The target is an Ig-like domain-containing protein from Eupercaria, and the sequence used may be just one domain of it. The site combines its leucine-rich N-terminal stretch with strands, loops and short helices farther along the chain.

Target sequence: MELLPLLCLCLLTRSGVTSAQTNGPAPITVEEDRYVMLPCSLSNKEDITSGVFDWKKDGADAFFYANGQHSNTGRGGQIQQFKGRVFHFEDELKHGNASIIITNTKVADSGNYTCYFPKLQPPQTFKIELVVGEYVH

Starting binder, a nanobody (VHH): QVQLQESGGGLVQAGGSLRLSCAASGSLSGVLFTGWYRQAPGKEREFVAAISSRGSTNYADSVKGRFTISRDNAKNTVYLQMNSLKPEDTAVYYCAVLKVDGSIRSYWGQGTQVTVSS

Folding the sequences together gives this model.
Amino acid sequence: MELLPLLCLCLLTRSGVTSAQTNGPAPITVEEDRYVMLPCSLSNKEDITSGVFDWKKDGADAFFYANGQHSNTGRGGQIQQFKGRVFHFEDELKHGNASIIITNTKVADSGNYTCYFPKLQPPQTFKIELVVGEYVH
Amino acid sequence: QVQLQESGGGLVQAGGSLRLSCAASGSLSGVLFTGWYRQAPGKEREFVAAISSRGSTNYADSVKGRFTISRDNAKNTVYLQMNSLKPEDTAVYYCAVLKVDGSIRSYWGQGTQVTVSS
Repeated sequence: MELLPLLCLCLLTRSGVTSAQTNGPAPITVEEDRYVMLPCSLSNKEDITSGVFDWKKDGADAFFYANGQHSNTGRGGQIQQFKGRVFHFEDELKHGNASIIITNTKVADSGNYTCYFPKLQPPQTFKIELVVGEYVH
Repeated sequence: QVQLQESGGGLVQAGGSLRLSCAASGSLSGVLFTGWYRQAPGKEREFVAAISSRGSTNYADSVKGRFTISRDNAKNTVYLQMNSLKPEDTAVYYCAVLKVDGSIRSYWGQGTQVTVSS
């Protein structure tokens, strides 16, 4: 069951966010001071609760998860920009969903994101471009 | 811990209306959005409508123009006004909350039955 990603996607599209994980990467666009979901789901939906996934923005650490420990429990080297603003979906891990939400979006969050699963055979990488624009009063 | 109590389901003729309520209690800090899902017998649970903590709304295509989601913050209650009901709307309707507490977690009500007769 994929309820949480659908719920987030629907809310994000009403906030002006274009959420896409496609074979020709269309950027996801959001205004600043909103939230955005960056989708990353395994097609076979295998349980990743005991696995590893690693989100980077332009090569810098955005969010790290390993076997129940993650950036918000102090695991990994998350850069200061993201501290306290990036969250994974705990109930979706058993369905292969490593998507994240970035809250309080900032123009500086714009960039090229990768979602990496180093322990899969073969390892898998997903790529998303995020564009955060200044909102209009 | 969030507790959700749905109410307002029942039997209604096609073309009729119902209003569902979802009263929330417990630890309500960090709620991102509250939504409604439904599950008909033998089918997968599907999205119906949601409202964010900032008031943005979204609807499944099948209910746009007929259903309206709203929130009363003083009562911690989210409503689903369902108009022009069709037999295809027959399902158990579940309220769900998505909340941040170190990670994002979902909380679900027990569901309320909506039955639309022709």

Nothing here is measured in a lab: every structure is a computed prediction, and so is every verdict on an edit. Numbering runs sequentially along each chain, without an antibody scheme.

At the start, binder Phe33, Tyr37, Phe47 and Ala50 gather around target Leu7. The binder's CDR2 loop reaches target Arg14 and Asp33, while CDR3 lies along target Phe87 to Asp91. Each candidate is made from the working design, the best so far, and compared with it. Edits carry forward only where stated.

What happens on changing binder asparagine 58 to alanine and serine 106 to aspartate?

Result: Predicted binding is about the same, in a different pose. Position 58 in CDR2 leaves target Arg14 for Phe87 and Phe89. Position 106 in CDR3 trades hydrogen bonds with target Asp91 for a salt bridge with target Arg34, so gains may offset losses.

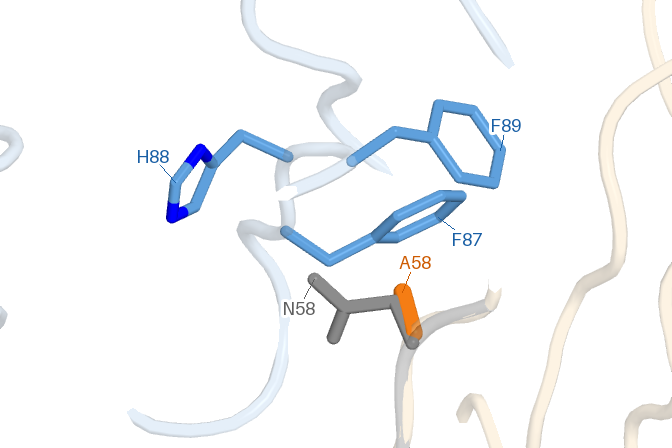
Asparagine 58 to alanine, with the old side chain gray, the new one orange, and target Phe87, His88 and Phe89 blue. Each close-up shows one of several predicted models, with close polar atoms joined by dashes; the text counts only contacts that most of the models share.

How does isoleucine 104 to glutamate, in the binder's CDR3, fare?

Result: The candidate is less likely to bind, by the model. Isoleucine rests against target Phe87, Phe89 and Ile101 while its backbone pairs with that of target His88 and Glu90. With glutamate, no reliable pose emerges, probably because a charge is costly to bury in this hydrophobic patch.

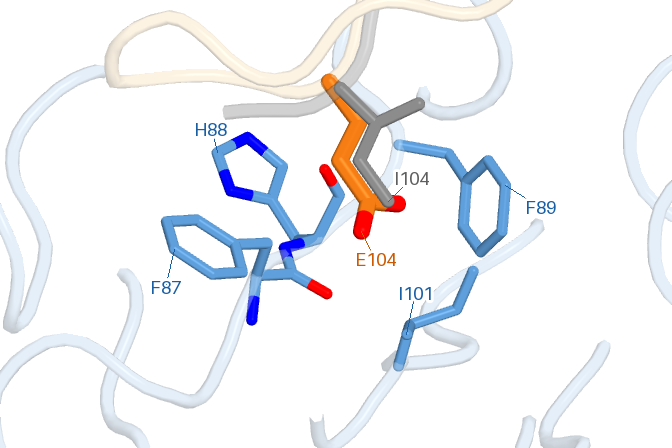
Isoleucine 104 to glutamate, with target Phe87, His88, Phe89 and Ile101.

What follows from arginine 54 to tryptophan and asparagine 58 to arginine, both in the binder's CDR2?

Result: This candidate scores about level with the working design. As the pose shifts, position 54 gives up its salt bridge and hydrogen bond to target Asp33 and lies against target Leu12, Arg34 and Tyr35. Position 58 moves from target Arg14 to Leu11. New packing may compensate for the lost polar bonds.

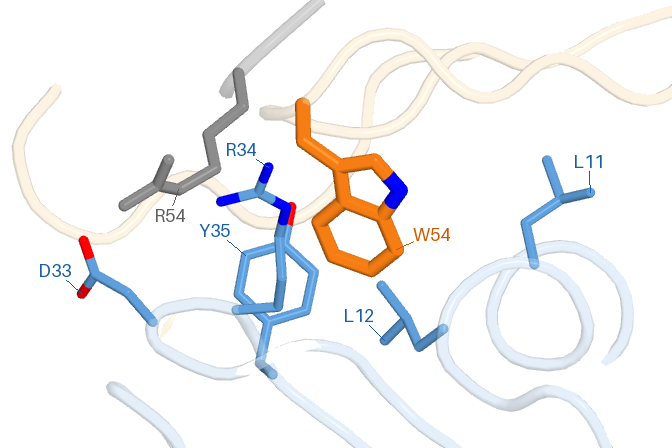
Arginine 54 to tryptophan, with target Leu12, Asp33, Arg34 and Tyr35.

What if the binder takes asparagine 58 to glutamate together with isoleucine 104 to lysine?

Result: Predicted binding is weaker. The original residues meet target Arg14 and the Phe87 patch respectively, whereas this candidate cannot be placed with confidence. Neither edit is isolated, but lysine plausibly suits that hydrophobic patch as poorly as glutamate does.

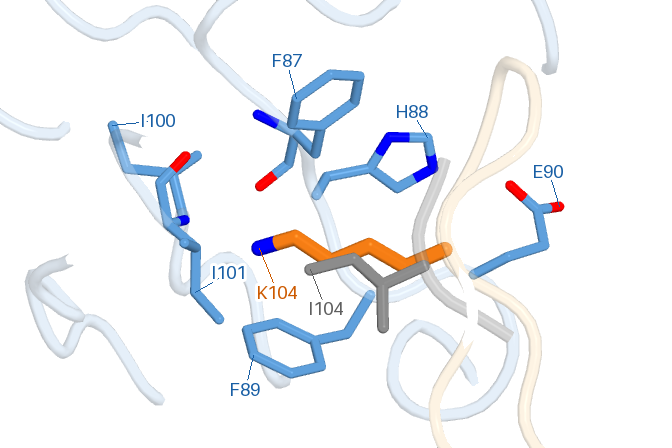
Isoleucine 104 to lysine, with target Phe87, Phe89 and Ile101.

How does binder asparagine 58 to methionine do alone?

Result: The edit is predicted to diminish binding. Asparagine touches target Arg14, and with methionine the pose is uncertain. The contacts do not explain the drop, since the candidates with alanine or arginine here also leave Arg14 and hold level.

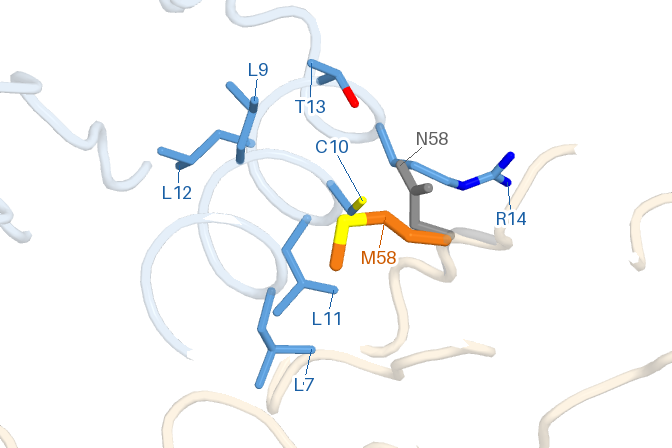
Asparagine 58 to methionine, with target Leu9, Leu11 and Arg14.

What does arginine 105 to phenylalanine do in the binder's CDR3?

Result: It scores below the working design. Arginine lies against target Glu90, next to Asp91, while the phenylalanine candidate has no dependable placement. A flexible, positive side chain probably suits this acidic spot better than a nonpolar ring.

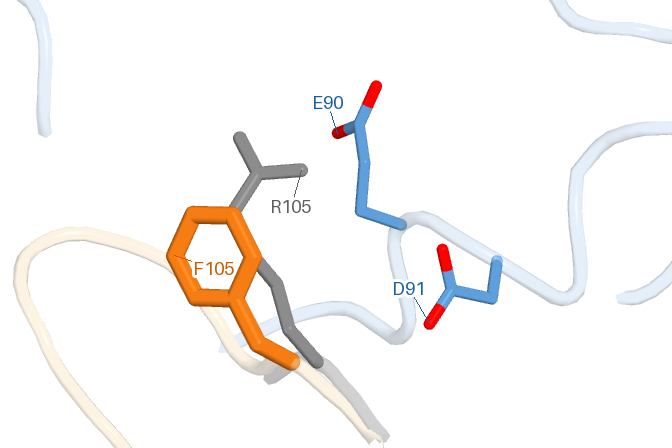
Arginine 105 to phenylalanine, with target Glu90 and Asp91.

What is the effect of valine 100 to glutamine, also in the binder's CDR3?

Result: By the model, binding becomes less likely. Valine sits against target Phe87, and glutamine leaves the complex unresolved. A longer, polar side chain may be a poorer partner for that ring than a compact hydrophobic one.

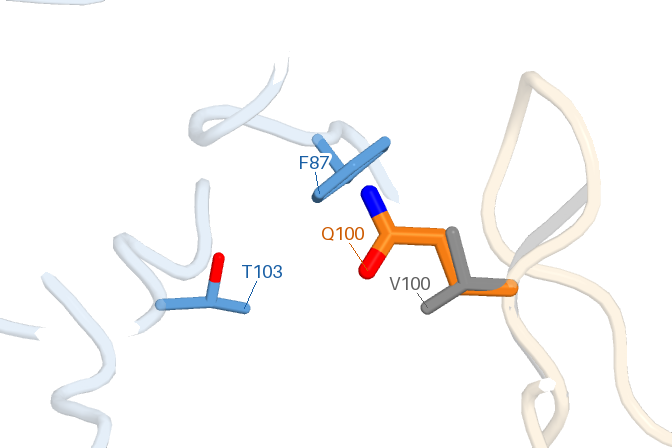
Valine 100 to glutamine, with target Phe87 and Thr103.

How does binder arginine 105 to tyrosine compare with the working design?

Result: Predicted binding is weaker. Arginine's contact with target Glu90 gives way to an uncertain pose. Tyrosine's hydroxyl apparently cannot stand in for the charge or flexibility that both aromatic replacements lack.

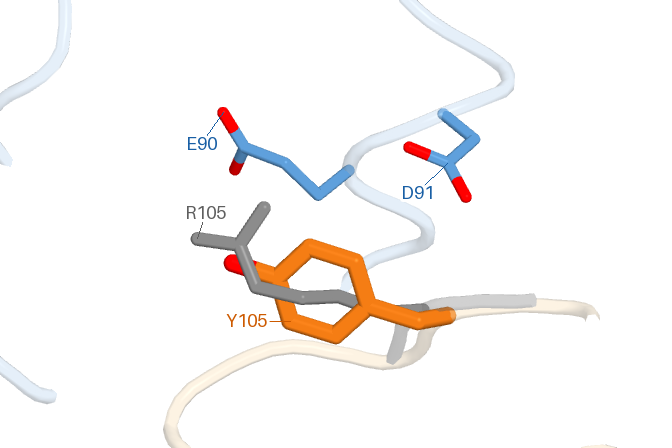
Arginine 105 to tyrosine, with target Glu90 and Asp91.

What comes of phenylalanine 33 to tryptophan in the binder's CDR1, with serine 52 to lysine in CDR2?

Result: Predicted binding is essentially unchanged. In a shifted pose, position 33 exchanges target Leu7, Cys8 and Leu11 for Leu9. The lysine reaches target Tyr35, where serine has no steady partner, but binder Phe47 loses target Leu7. The larger side chains seem to rearrange the packing without improving it.

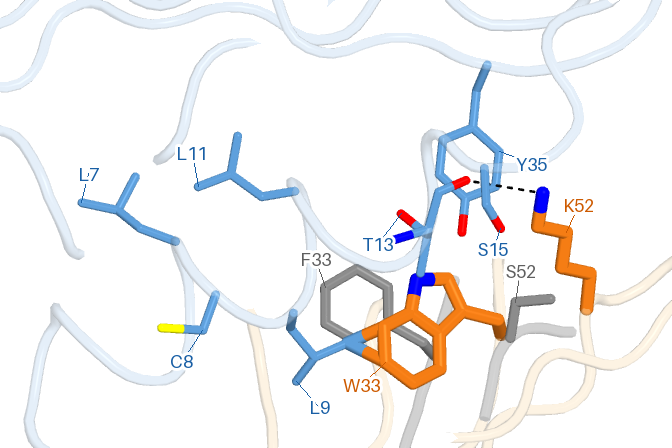
Phenylalanine 33 to tryptophan and serine 52 to lysine, with target Leu7, Leu9, Leu11 and Tyr35.

What about serine 56 to tyrosine in the binder's CDR2?

Result: The edit is predicted to boost binding, and it joins the working design. Serine makes no lasting contact, whereas tyrosine leans on target Arg34 and hydrogen bonds to it. A ring bearing a hydroxyl is well suited to doing both. The pose also shifts and binder Arg105 gains a salt bridge with target Asp91, so some benefit may be indirect.

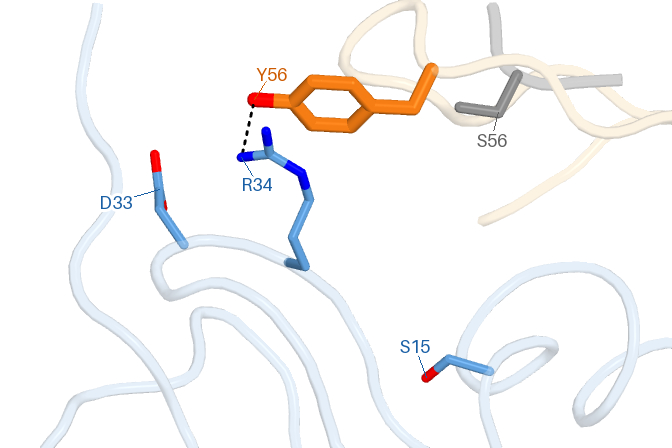
Serine 56 to tyrosine, with target Ser15, Asp33 and Arg34.

How does the binder respond to leucine 32 to phenylalanine in CDR1 plus valine 100 to tyrosine in CDR3?

Result: The candidate scores far below the working design. Leucine meets target Tyr35 and valine meets target Phe87, but with both replaced the model finds no convincing arrangement. The rings may crowd these contacts, though either edit could be responsible.

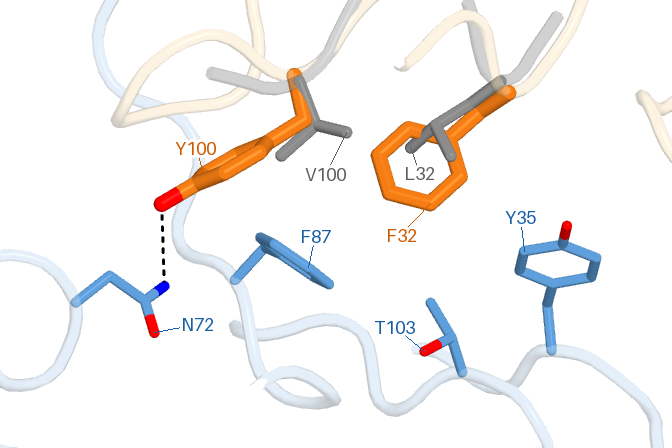
Leucine 32 to phenylalanine and valine 100 to tyrosine, with target Tyr35 and Phe87.

What happens with arginine 54 to phenylalanine in the binder's CDR2 and leucine 98 to tyrosine in CDR3?

Result: Predicted binding is much stronger, and both edits enter the working design. Position 54 swaps its salt bridge with target Asp33 for packing against target Arg34 and Tyr35. Position 98, which only grazes target Leu4, Leu7 and Cys8 as leucine, now rests on target Phe89. Rings suit these flat partners, which may explain the gain, but the edits' shares cannot be separated.

The pose shifts too. Binder Leu32 gains a backbone hydrogen bond to target Tyr35, binder Ser103 hydrogen bonds to target Glu90, and binder Ile104 meets target His88. Binder Phe33, Tyr37 and Tyr56 lose their packing against target Tyr35, Leu7 and Arg34, respectively.

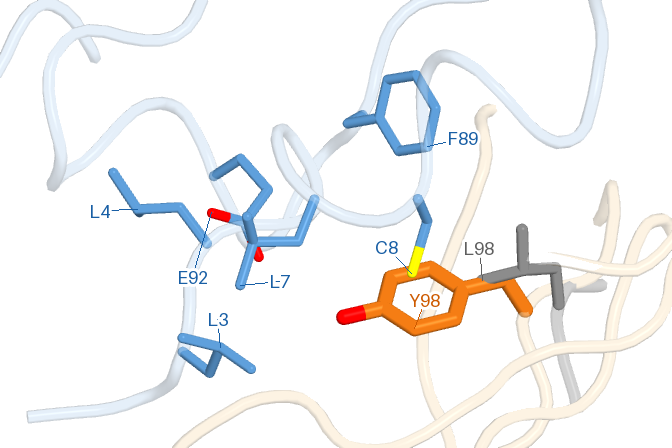
Leucine 98 to tyrosine, with target Leu4, Leu7, Cys8 and Phe89.

Where do serine 103 to threonine and arginine 105 to valine, both in CDR3, leave the binder?

Result: It is less likely to bind, by the model. Threonine touches target His88 and Glu90 but lacks serine's hydrogen bond to Glu90. Valine only brushes target Glu90 and Asp91, where arginine lies against Glu90. Losing arginine is a plausible cause, given the other edits at 105, though threonine may contribute.

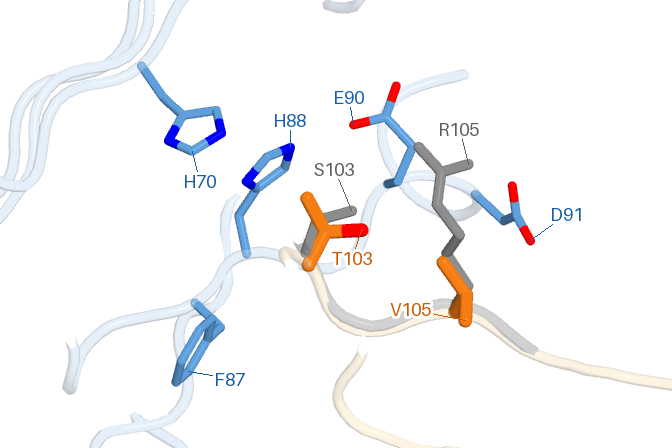
Serine 103 to threonine and arginine 105 to valine, with target His88, Glu90 and Asp91.

What do binder leucine 32 to alanine and serine 52 to glycine do together?

Result: They are predicted to diminish binding sharply. In the working design, leucine packs and makes a backbone hydrogen bond with target Tyr35, and serine touches target Leu11. The candidate has no trustworthy pose. Alanine may offer too little surface, or glycine may loosen CDR2.

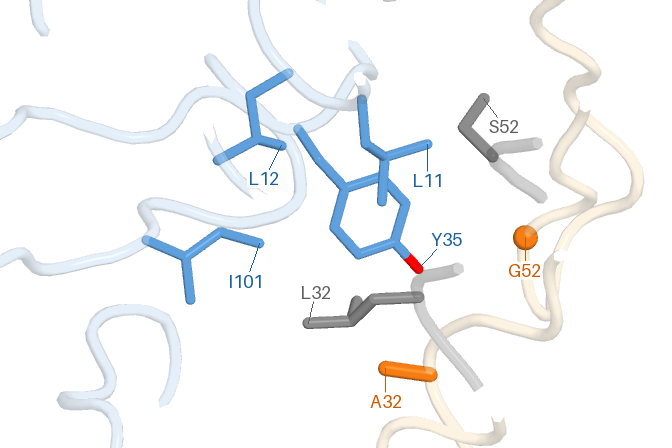
Leucine 32 to alanine and serine 52 to glycine, with target Leu11, Tyr35 and Ile101.

How does binder asparagine 58 to methionine fare now, alongside serine 106 to threonine?

Result: This candidate scores above the working design and replaces it. Position 58 moves from target Leu11 to Leu9, a reasonable partner for nonpolar methionine. Position 106 keeps its backbone hydrogen bond to target Asp91 but loses the side-chain one, and binder Ser103 loses its bond to target Glu90. These contacts do not clearly explain the gain. Since methionine alone scores below the starting design, the difference may lie in the threonine or in the edits adopted since.

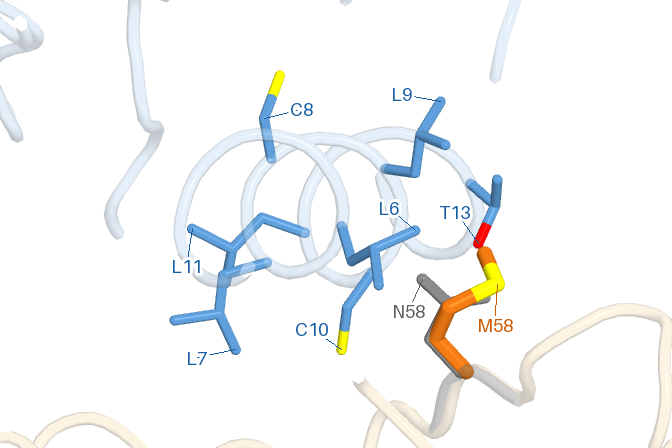
Asparagine 58 to methionine, with target Leu7, Leu9 and Leu11.

What does glycine 102 to arginine do in the binder's CDR3?

Result: Predicted binding is much weaker. Glycine's backbone hydrogen bonds to target Asn72, whereas arginine merely skims target His70 and Phe87. Binder Ser103 gains contact with target His88, but binder Leu32 and Ser53 lose their backbone hydrogen bonds to target Tyr35. Glycine's small size or backbone freedom may let the loops settle together.

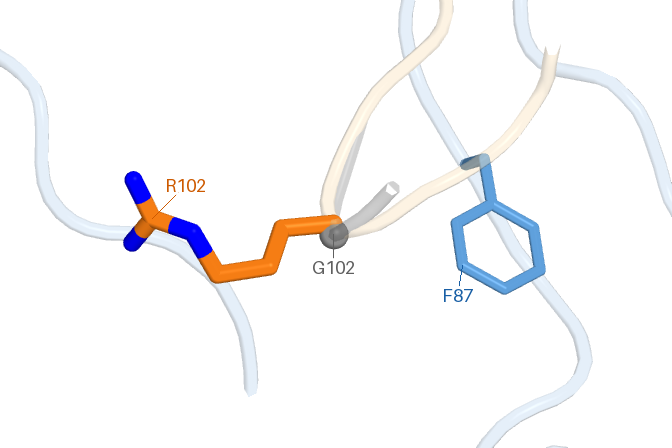
Glycine 102 to arginine, with target Phe87.

What follows from leucine 32 to lysine in the binder's CDR1 and alanine 50 to serine in CDR2?

Result: The model rates this candidate far less likely to bind. Leucine lies against target Tyr35 and Ile101, its backbone bonded to Tyr35, while alanine has no steady partner. After the edits, the binder's placement is uncertain. Charge at a hydrophobic contact is the likelier cause, although neither edit is tested alone.

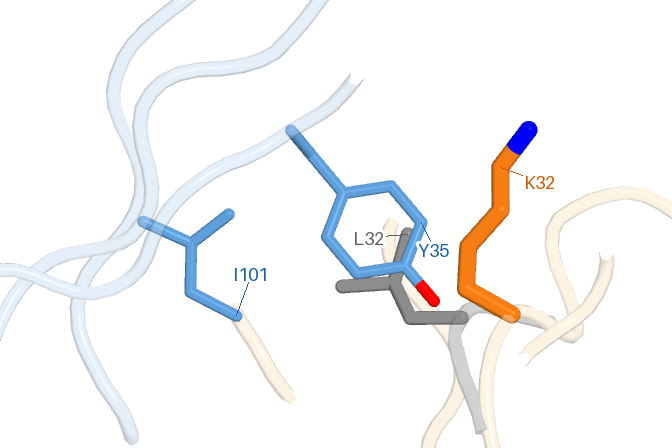
Leucine 32 to lysine, with target Tyr35 and Ile101.

The best design overall carries the binder edits arginine 54 to phenylalanine, serine 56 to tyrosine, asparagine 58 to methionine, leucine 98 to tyrosine and serine 106 to threonine. It scores far above the start, and its predicted interface is confident.

Final sequence: QVQLQESGGGLVQAGGSLRLSCAASGSLSGVLFTGWYRQAPGKEREFVAAISSFGYTMYADSVKGRFTISRDNAKNTVYLQMNSLKPEDTAVYYCAVYKVDGSIRTYWGQGTQVTVSS

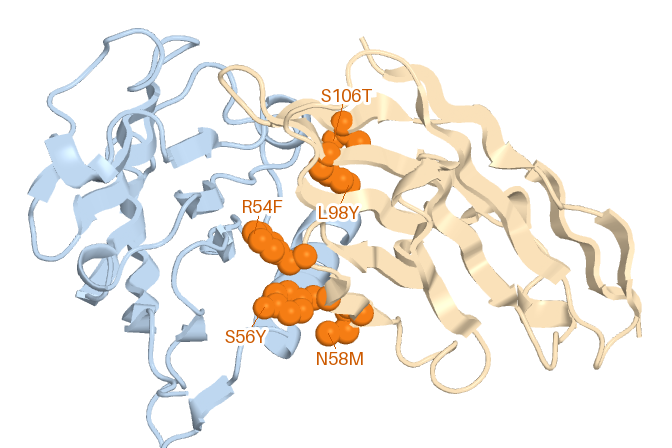
The whole final complex, with the target pale blue, the binder pale orange and side chains that differ from the start as orange spheres.

Against this target, the predictions favor a CDR3 that covers the hydrophobic patch of target Phe87, Phe89 and Ile101. Binder Ile104 sits at its center and pairs with the target backbone, flanked by compact Val100 and aromatic Tyr98. They also favor keeping binder Gly102 near target Asn72, binder Arg105 beside the target's acidic Glu90, and a backbone hydrogen bond from binder position 106 to target Asp91.

Around target Arg34 and Tyr35, the favored binder has leucine at 32, hydrogen-bonding Ser53 and rings at 33 and 54. Binder Tyr56 and Met58 end up against target Arg14 and Leu9. Among the adopted edits, only Tyr56 is supported on its own, and the evidence for Leu32 also comes from paired edits.

The predictions argue against charge at binder position 104, glutamine at 100, aromatic replacements for Arg105 and arginine at 102. With less certainty about the cause, they also disfavor making Leu32 bulkier, smaller or charged.